# Substitutions on a three-helix minibinder for an HhH-GPD domain-containing protein

Target, the HhH-GPD domain-containing protein from Agaricales: MCRISPLLEEQIADSPWKLLVVVTLLNKTAGTLAIPAFWRILARWPTPLDLSKADEEELVSTIRHLGTQTIRAKRLIALSRSYIREPPSAYDLRPSKRPSLSSSNRRGSRFFDSSKNTKNISYPATPISHLPGAGPYALDSYRIFCTTHDDPTCEEWKVVMPTDKELIRYLKWKWAFFETLEWSPTKGPTDTITVSYLTKLFVELEDNKLST

Starting minibinder, the first incumbent: NDEKLKKLKKKFRKVIKELLKEFSKAAKDGDVEEAEYFYEEIFYEMKYFMLKFKKLLDKDDDDDEEVEELYEEFIEEMLEVFKEAAKIRKKFFK

Predicted complex (target, then binder):
């Protein structure tokens, strides 16, 4: 039985490399343009090895209408080379460079000290944190989708608090269906779902398009 | 279009009823992989029907009282599906 209308991140959850490729293409680009380009890239260079060896000008030509095509092509090739050289491993968690400043408990006029003593607020280490393009959206998506694909009993998704609107909508649905709980990225899980809550989710429901 | 909404609700009930039946059977048989497959199918089919229902509502002139009743019934039916699926899961897996 085919799944209908899955989120893109679910379709590519088997490969953190595919996730990082599509994130590189989505940077300041509408999904209606980036996602078809992503599938064209995969059709031509289906593996990290293939894309690591890609002719830069051919890759640029494939993504020309997305803008910043030369920079992105270089990033895609560099990502693929890094992936082969240092592949993700569950036994090799890498430090993440994206602390959550918006969730800081610090108040007042003191400047934020980003020294190595900032141990109260940090993003968890992940198998992909060393790879190019592993920013907050990619790391959140990895911890929600790739971890669950690798181990369906994994509950890492329950501790992810994203800022991306699509990931927030996905997690609201996932918490409602899997745990029958209301959820938000600021409060976490709260009350048992109601008709009123589901009505709000229904109003917020959008297609899997990334347009601005 | 009231008739399209009614047809969609009827199809929703039929599809979800079959999936809940298959989920319950797999869970009762202890077939963990099969049960998880059908549980995820319910999740994605729920999203699919909600999207289709929303698209029909956006095309319709939504001041119709009958349309509002169909909408409210659909949301209530969705809540009951969520509760039933969770009940089956808790009975056989926790």
């Amino acid at each position: 039985m085919c799944r209908i209308s899955p989120l893109l991140e679910e379709q590519i959850a088997d490969s953190p490399w595919k996730l990082l490729v599509v994130v590189t293409l989505l940077n300041k680009t509408a999904g209606t343009l980036a996602i078809p380009a992503f599938w064209r890239i995969l059709a031509r260079w289906p593996t990290p090895l293939d894309l690591s060896k890609a002719d830069e000008e051919e890759l640029v030509s494939t993504i020309r209408h997305l803008g910043t095509q030369t920079i992105r092509a270089k990033r895609l090739i560099a990502l693929s080379r890094s992936y082969i050289r240092e592949p993700p491993s569950a036994y090799d968690l890498r430090p993440s460079k994206r602390p959550s400043l918006s969730s800081s408990n610090r108040r007042g006029s003191r400047f934020f000290d980003s020294s190595k003593n900032t141990k109260n607020i940090s993003y968890p280490a992940t198998p992909i944190s060393h790879l190019p393009g592993a920013g907050p959206y990619a790391l959140d998506s990895y911890r929600i989708f790739c971890t669950t694909h690798d181990d369906p009993t994994c509950e890492e998704w329950k501790v992810v608090m994203p800022t991306d609107k699509e990931l927030i909508r996905y997690l609201k649905w996932k918490w409602a269906f899997f745990e029958t709980l209301e959820w938000s990225p600021t409060k976490g899980p709260t009350d048992t779902i109601t008709v009123s809550y589901l009505t709000k989710l229904f109003v917020e429901l959008e297609d899997n398009k990334l347009s601005t | 279009n009231d008739e399209k909404l009614k047809k969609l609700k009827k199809k929703f009930r039929k599809v979800i009823k079959e999936l809940l039946k298959e989920f319950s059977k797999a869970a009762k048989d202890g077939d963990v992989e099969e049960a998880e497959y059908f549980y995820e199918e319910i999740f994605y089919e729920m999203k699919y029907f909600m999207l289709k229902f929303k698209k029909l509502l956006d095309k319709d002139d939504d001041d119709d009282e009958e349309v509002e009743e169909l909408y409210e019934e659909f949301i209530e039916e969705m809540l009951e599906v969520f509760k039933e699926a969770a009940k089956i899961r808790k009975k056989f897996f926790k």

Everything said here about binding rests on computational structure predictions, not on measurements.

## Phenylalanine 53 to leucine

On helix 2 of the binder, Phe53 packs against the target's Phe202. What happens when leucine replaces it?

Prediction: The mutant is expected to be a weaker binder, and the incumbent keeps Phe53. No reliable placement on the target emerges, so the new contacts cannot be read. A likely reason is the loss of an aromatic ring facing Phe202.

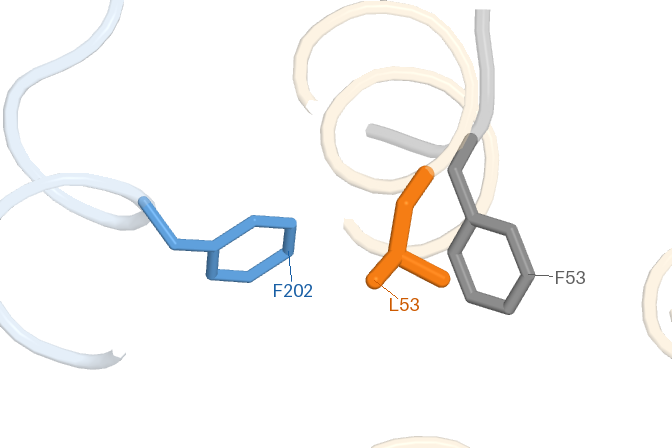
Phenylalanine 53 to leucine beside the target's Phe202, with the old side chain gray, the new one orange and the target's residue blue. These views use one predicted model apiece and draw its polar contacts as dashes; only those that persist from model to model count as bonds in the text.

## Lysine 47 to isoleucine with leucine 79 to phenylalanine

Lys47, on helix 2, has no lasting contact with the target. Leu79, on helix 3, packs on the target's Ile193, Val195 and Leu198. Does this pair of substitutions help?

Prediction: Predicted affinity falls sharply, and neither substitution is kept. The modelled complex is too uncertain to show what Ile47 or Phe79 touches. Phenylalanine is bulkier than leucine and may fit poorly at 79, but the two effects cannot be separated.

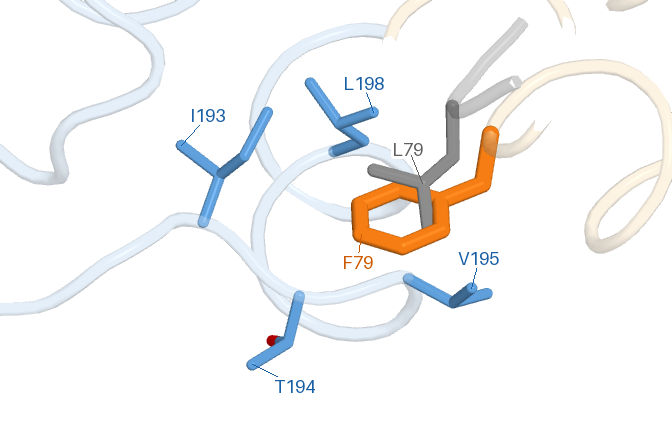
Leucine 79 to phenylalanine, with the target's Ile193, Thr194, Val195 and Leu198.

## Tyrosine 48 to isoleucine with phenylalanine 82 to tryptophan

Tyr48, on helix 2, rests on the target's Ile4. Phe82, on helix 3, sits among the target's Trp173, Ala176, Phe177, Ile193 and Leu198. Is the double mutant an improvement?

Prediction: It is expected to be a weaker binder than the incumbent, which stays unchanged. Its position on the target is unresolved. The ring lost at 48 or the bulk added at 82 could each contribute, and this mutant cannot say which matters.

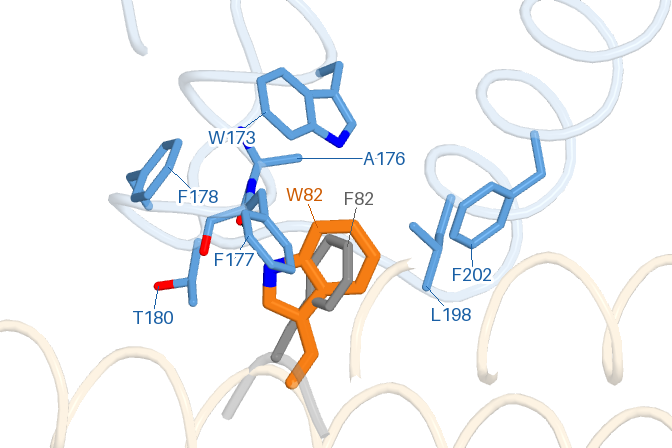
Phenylalanine 82 to tryptophan, with the target's Trp173, Ala176, Phe177, Phe178, Thr180, Leu198 and Phe202.

## Phenylalanine 53 to leucine with phenylalanine 74 to leucine

Phe53 on helix 2 and Phe74 on helix 3 both pack on the target's Phe202. How does the design fare with leucine at both positions?

Prediction: Predicted affinity falls, so both phenylalanines remain. The model gives no dependable view of the new contacts. Two aromatic rings near Phe202 are gone, which may explain the loss. Leucine 53 alone is also predicted to weaken binding, so the share owed to position 74 is unclear.

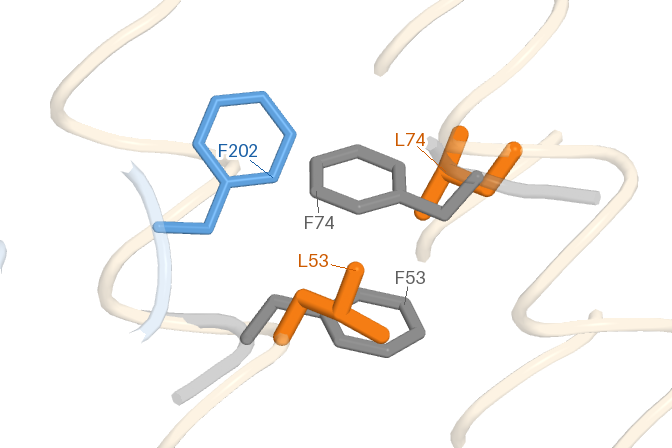
Phenylalanine 53 to leucine and phenylalanine 74 to leucine, with the target's Phe202.

## Alanine 86 to tryptophan

Ala86, on helix 3, makes only marginal contact with the target's Thr180. Can a large aromatic side chain do more there?

Prediction: This mutant is expected to be a much weaker binder, and Ala86 stays. No trustworthy arrangement of the complex is found. Tryptophan is far larger than alanine, so crowding at the interface is a plausible cause.

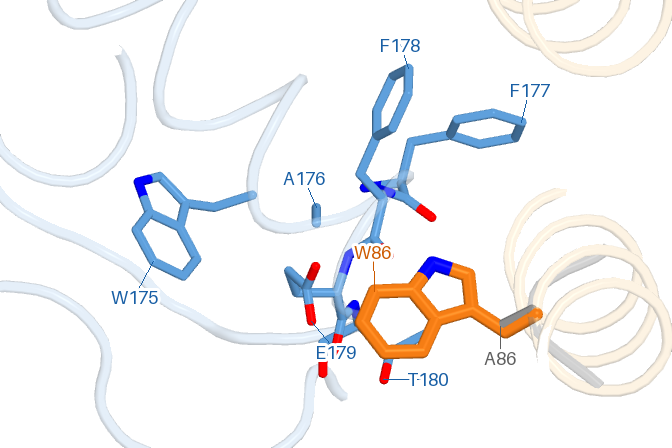
Alanine 86 to tryptophan, laid onto the earlier design's pose, with the target's Trp175, Ala176, Phe177, Phe178, Glu179 and Thr180.

## Tyrosine 44 to asparagine with phenylalanine 82 to lysine

Tyr44, on helix 2, packs on the target's Glu10 and hydrogen-bonds to it. Phe82 is the helix 3 residue among Trp173, Ala176, Phe177, Ile193 and Leu198 of the target. What do two polar replacements do?

Prediction: Predicted affinity drops by a wide margin, and the incumbent keeps both aromatic residues. The interface cannot be modelled with confidence. A charged lysine probably suits the largely nonpolar surroundings of position 82 badly, though the change at 44 may also cost something.

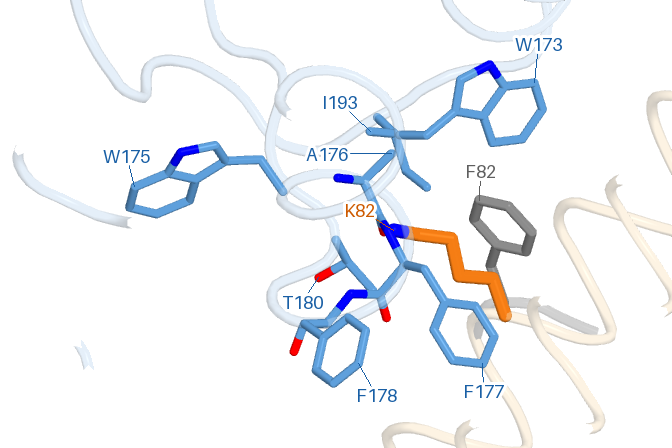
Phenylalanine 82 to lysine, laid onto the earlier design's pose, with the target's Trp173, Trp175, Ala176, Phe177, Phe178, Thr180 and Ile193.

## Leucine 79 to alanine

Leu79 packs on the target's Ile193, Val195 and Leu198. Is a smaller nonpolar side chain enough?

Prediction: Apparently not: the mutant is expected to be a far weaker binder, and Leu79 is retained. Its pose is too doubtful to list contacts. Alanine is still nonpolar but much smaller, so lost bulk against these three residues is the likely reason.

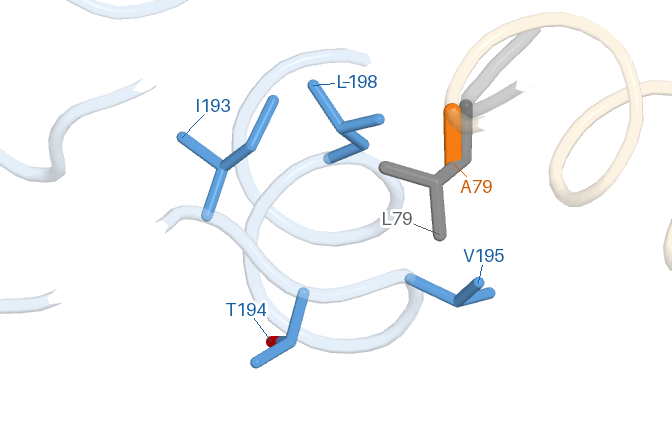
Leucine 79 to alanine, with the target's Ile193, Thr194, Val195 and Leu198.

## Lysine 54 to threonine

Lys54, on helix 2, packs on the target's Phe202 and Leu205, and its side chain hydrogen-bonds to the backbone of Val203. Can threonine stand in for it?

Prediction: Predicted affinity falls steeply, and the incumbent keeps its lysine. The model does not settle on one way for the mutant to dock. Threonine is shorter and uncharged, so it probably cannot cover both of lysine's roles.

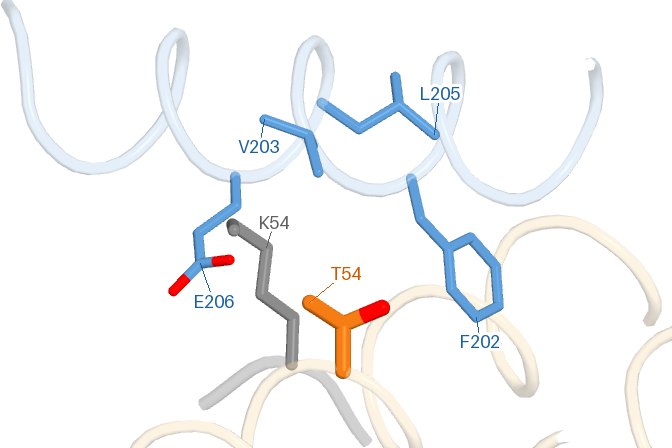
Lysine 54 to threonine, with the target's Phe202, Val203, Leu205 and Glu206.

## Phenylalanine 43 to tryptophan with methionine 50 to leucine

Both residues are on helix 2. Phe43 packs on the target's Tyr170, Trp173, Lys174, Phe177 and Phe178, while Met50 packs on Trp173 and Phe202. How does the double mutant compare?

Prediction: It is expected to be a much weaker binder, and neither substitution is carried forward. With no clear pose, the contacts offer no explanation. Both replacements are nonpolar, so polarity is not an obvious culprit, and the pair leaves open which change does the harm.

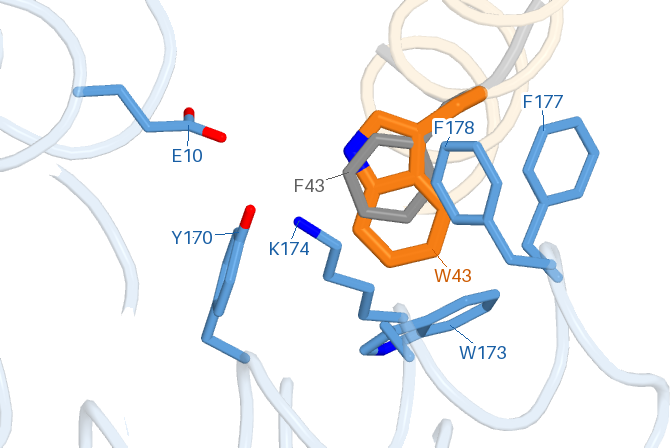
Phenylalanine 43 to tryptophan, with the target's Glu10, Tyr170, Trp173, Lys174, Phe177 and Phe178.

## Glutamate 45 to glutamine with leucine 79 to threonine

Glu45, on helix 2, is only marginally in touch with the target's Cys2 and Ile4. Leu79 packs on Ile193, Val195 and Leu198. What follows from changing both?

Prediction: A large fall in predicted affinity follows, and both original residues stay. The mutant's contacts remain undefined. Threonine is smaller and more polar than leucine, a likely handicap at 79, although glutamine 45 is not tested separately.

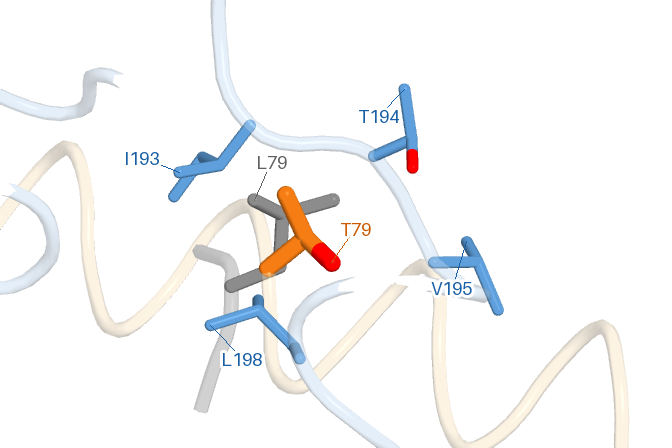
Leucine 79 to threonine, with the target's Ile193, Thr194, Val195 and Leu198.

## Leucine 79 to lysine

The same leucine, packed on the target's Ile193, Val195 and Leu198, now gives way to a long, charged side chain. Does length make up for the charge?

Prediction: The mutant is expected to be a far weaker binder, so Leu79 remains. Once more, the complex is not confidently placed. Lysine's charge is probably poorly matched to these nonpolar neighbors.

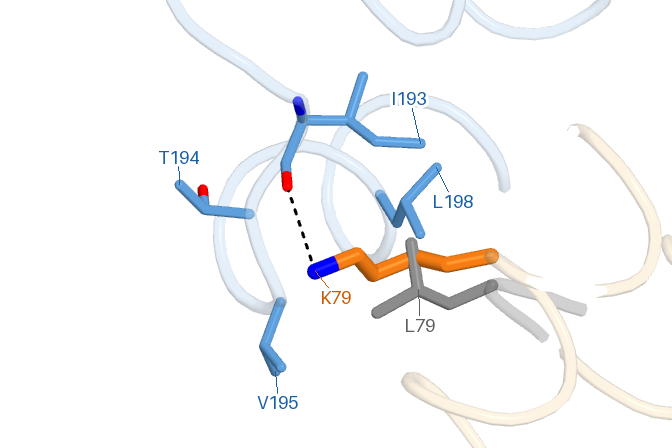
Leucine 79 to lysine, with the target's Ile193, Thr194, Val195 and Leu198.

## Lysine 54 to histidine

Lys54 packs on the target's Phe202 and Leu205 and hydrogen-bonds to the backbone of Val203. Does histidine, a polar ring, serve as well?

Prediction: Predicted affinity falls, and lysine stays in the incumbent. How histidine would meet the target is left unresolved. Its side chain is shorter than lysine's and usually uncharged, which may explain the loss.

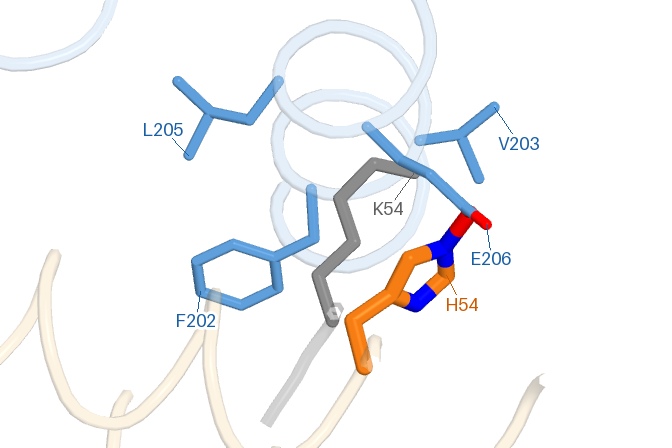
Lysine 54 to histidine, with the target's Phe202, Val203, Leu205 and Glu206.

## Tyrosine 44 to aspartate with lysine 54 to isoleucine

Tyr44 packs on and hydrogen-bonds to the target's Glu10. Lys54 contacts Phe202 and Leu205 and hydrogen-bonds to the backbone of Val203. What is the combined effect?

Prediction: The double mutant is expected to bind much more weakly, and neither substitution is adopted. Its pose is not reliable. Aspartate puts a negative charge where the neighbor is the acidic Glu10, and isoleucine cannot make lysine's side-chain hydrogen bond; either could be to blame.

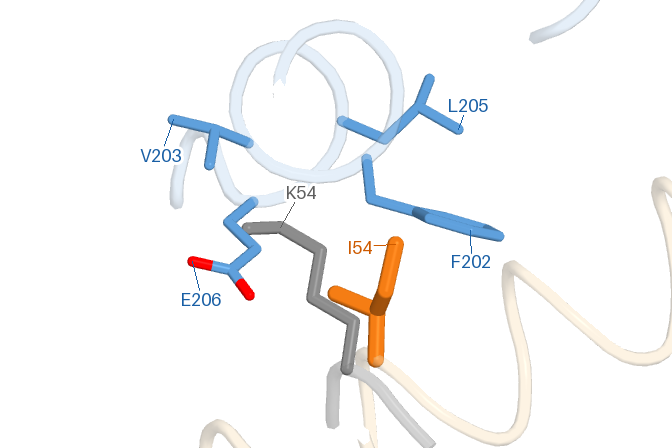
Lysine 54 to isoleucine, with the target's Phe202, Val203, Leu205 and Glu206.

## Phenylalanine 43 to tryptophan

Phe43 packs on the target's Tyr170, Trp173, Lys174, Phe177 and Phe178. What does tryptophan do here as the only change?

Prediction: Predicted affinity rises greatly, and the mutant becomes the new incumbent, carrying Trp43 forward. Trp43 packs on the same five residues, and the binder's Lys47 gains a salt bridge with the target's Glu10. Tyr39 loses its hydrogen bond to the backbone of Phe177, and Met50 its packing on Phe202. Tryptophan's larger aromatic surface probably helps, but the contacts do not fully explain so large a gain. The earlier double mutant differs only by leucine 50, which therefore appears harmful alongside Trp43.

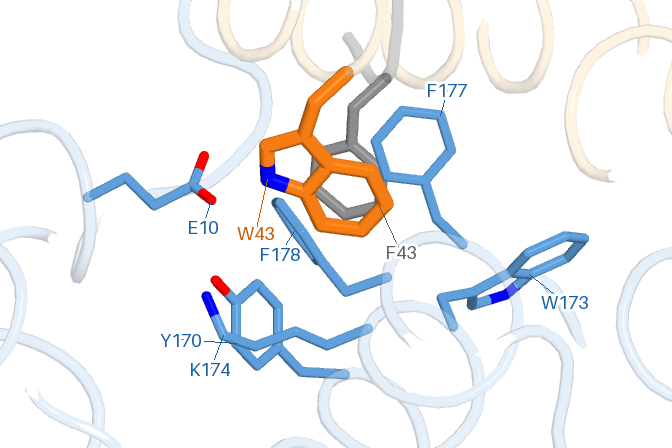
Phenylalanine 43 to tryptophan, with the target's Glu10, Tyr170, Trp173, Lys174, Phe177 and Phe178.

## Glutamate 45 to asparagine with lysine 83 to methionine

In the incumbent with Trp43, neither Glu45 on helix 2 nor Lys83 on helix 3 has a lasting contact with the target. Does replacing both matter?

Prediction: The mutant is expected to be a stronger binder and becomes the incumbent, with both substitutions kept. Met83 now packs on the target's Thr180, Thr192 and Ile193, while Asn45 still makes no steady contact. The pose shifts: Tyr39 regains its hydrogen bond to the backbone of Phe177, and Trp43 gains Ala176 and Leu198 but loses Tyr170. Met83's added nonpolar contact is a likely contributor, though the pair was not separated.

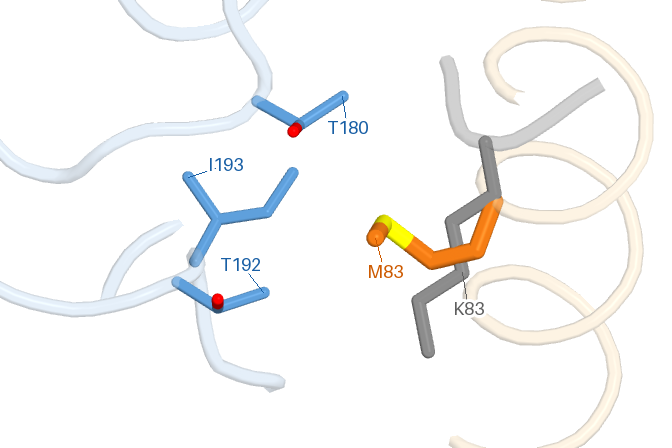
Lysine 83 to methionine, with the target's Thr180, Thr192 and Ile193.

## The overall best design

The last mutant is the overall best, with a predicted affinity far above that of the starting design. It carries Trp43, Asn45 and Met83.

Final minibinder: NDEKLKKLKKKFRKVIKELLKEFSKAAKDGDVEEAEYFYEEIWYNMKYFMLKFKKLLDKDDDDDEEVEELYEEFIEEMLEVFMEAAKIRKKFFK

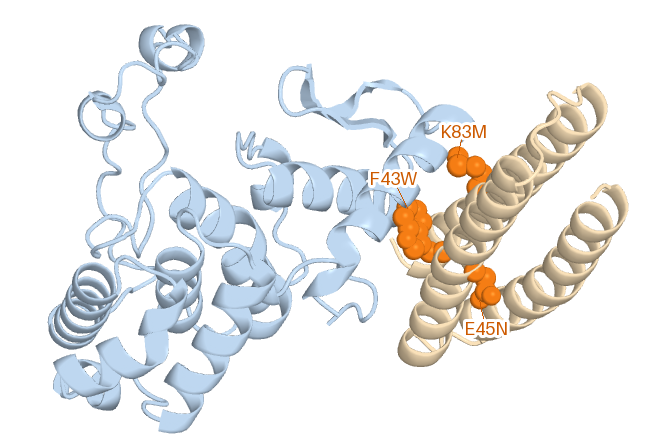
The whole final complex, with the target pale blue, the binder pale orange and the side chains that differ from the start shown as orange spheres.

## What does this target want from a binder?

The predictions favor a broad nonpolar face on helices 2 and 3, framed by charged residues. At 43, a large aromatic side chain suits the surface around the target's Trp173, Phe177, Leu198 and Phe202, and tryptophan is favored over phenylalanine. Methionine is the safer choice at 50, since leucine appears costly beside Trp43.

Position 79 calls for leucine. Alanine and lysine each fail there alone, while phenylalanine and threonine fail only in pairs, so the case against those two is weaker. Phenylalanine looks preferable at 82, again from paired changes only. Methionine at 83 offers useful nonpolar contact, with the same reservation.

Lysine is favored at 54, where threonine and histidine are each predicted to weaken binding. Phenylalanine 53 is worth keeping, although its contact with Phe202 is not among those of the final pose. Position 86 should stay small.

In the final model, Glu40 and Glu41 pair with the target's Arg3, and Lys47 pairs with Glu206. Keeping these matched charges is sensible, but the glutamates were never varied and Lys47 was changed only in a pair. Above all, the predictions advise against lost bulk or added charge at 79, and against a bulky side chain at 86.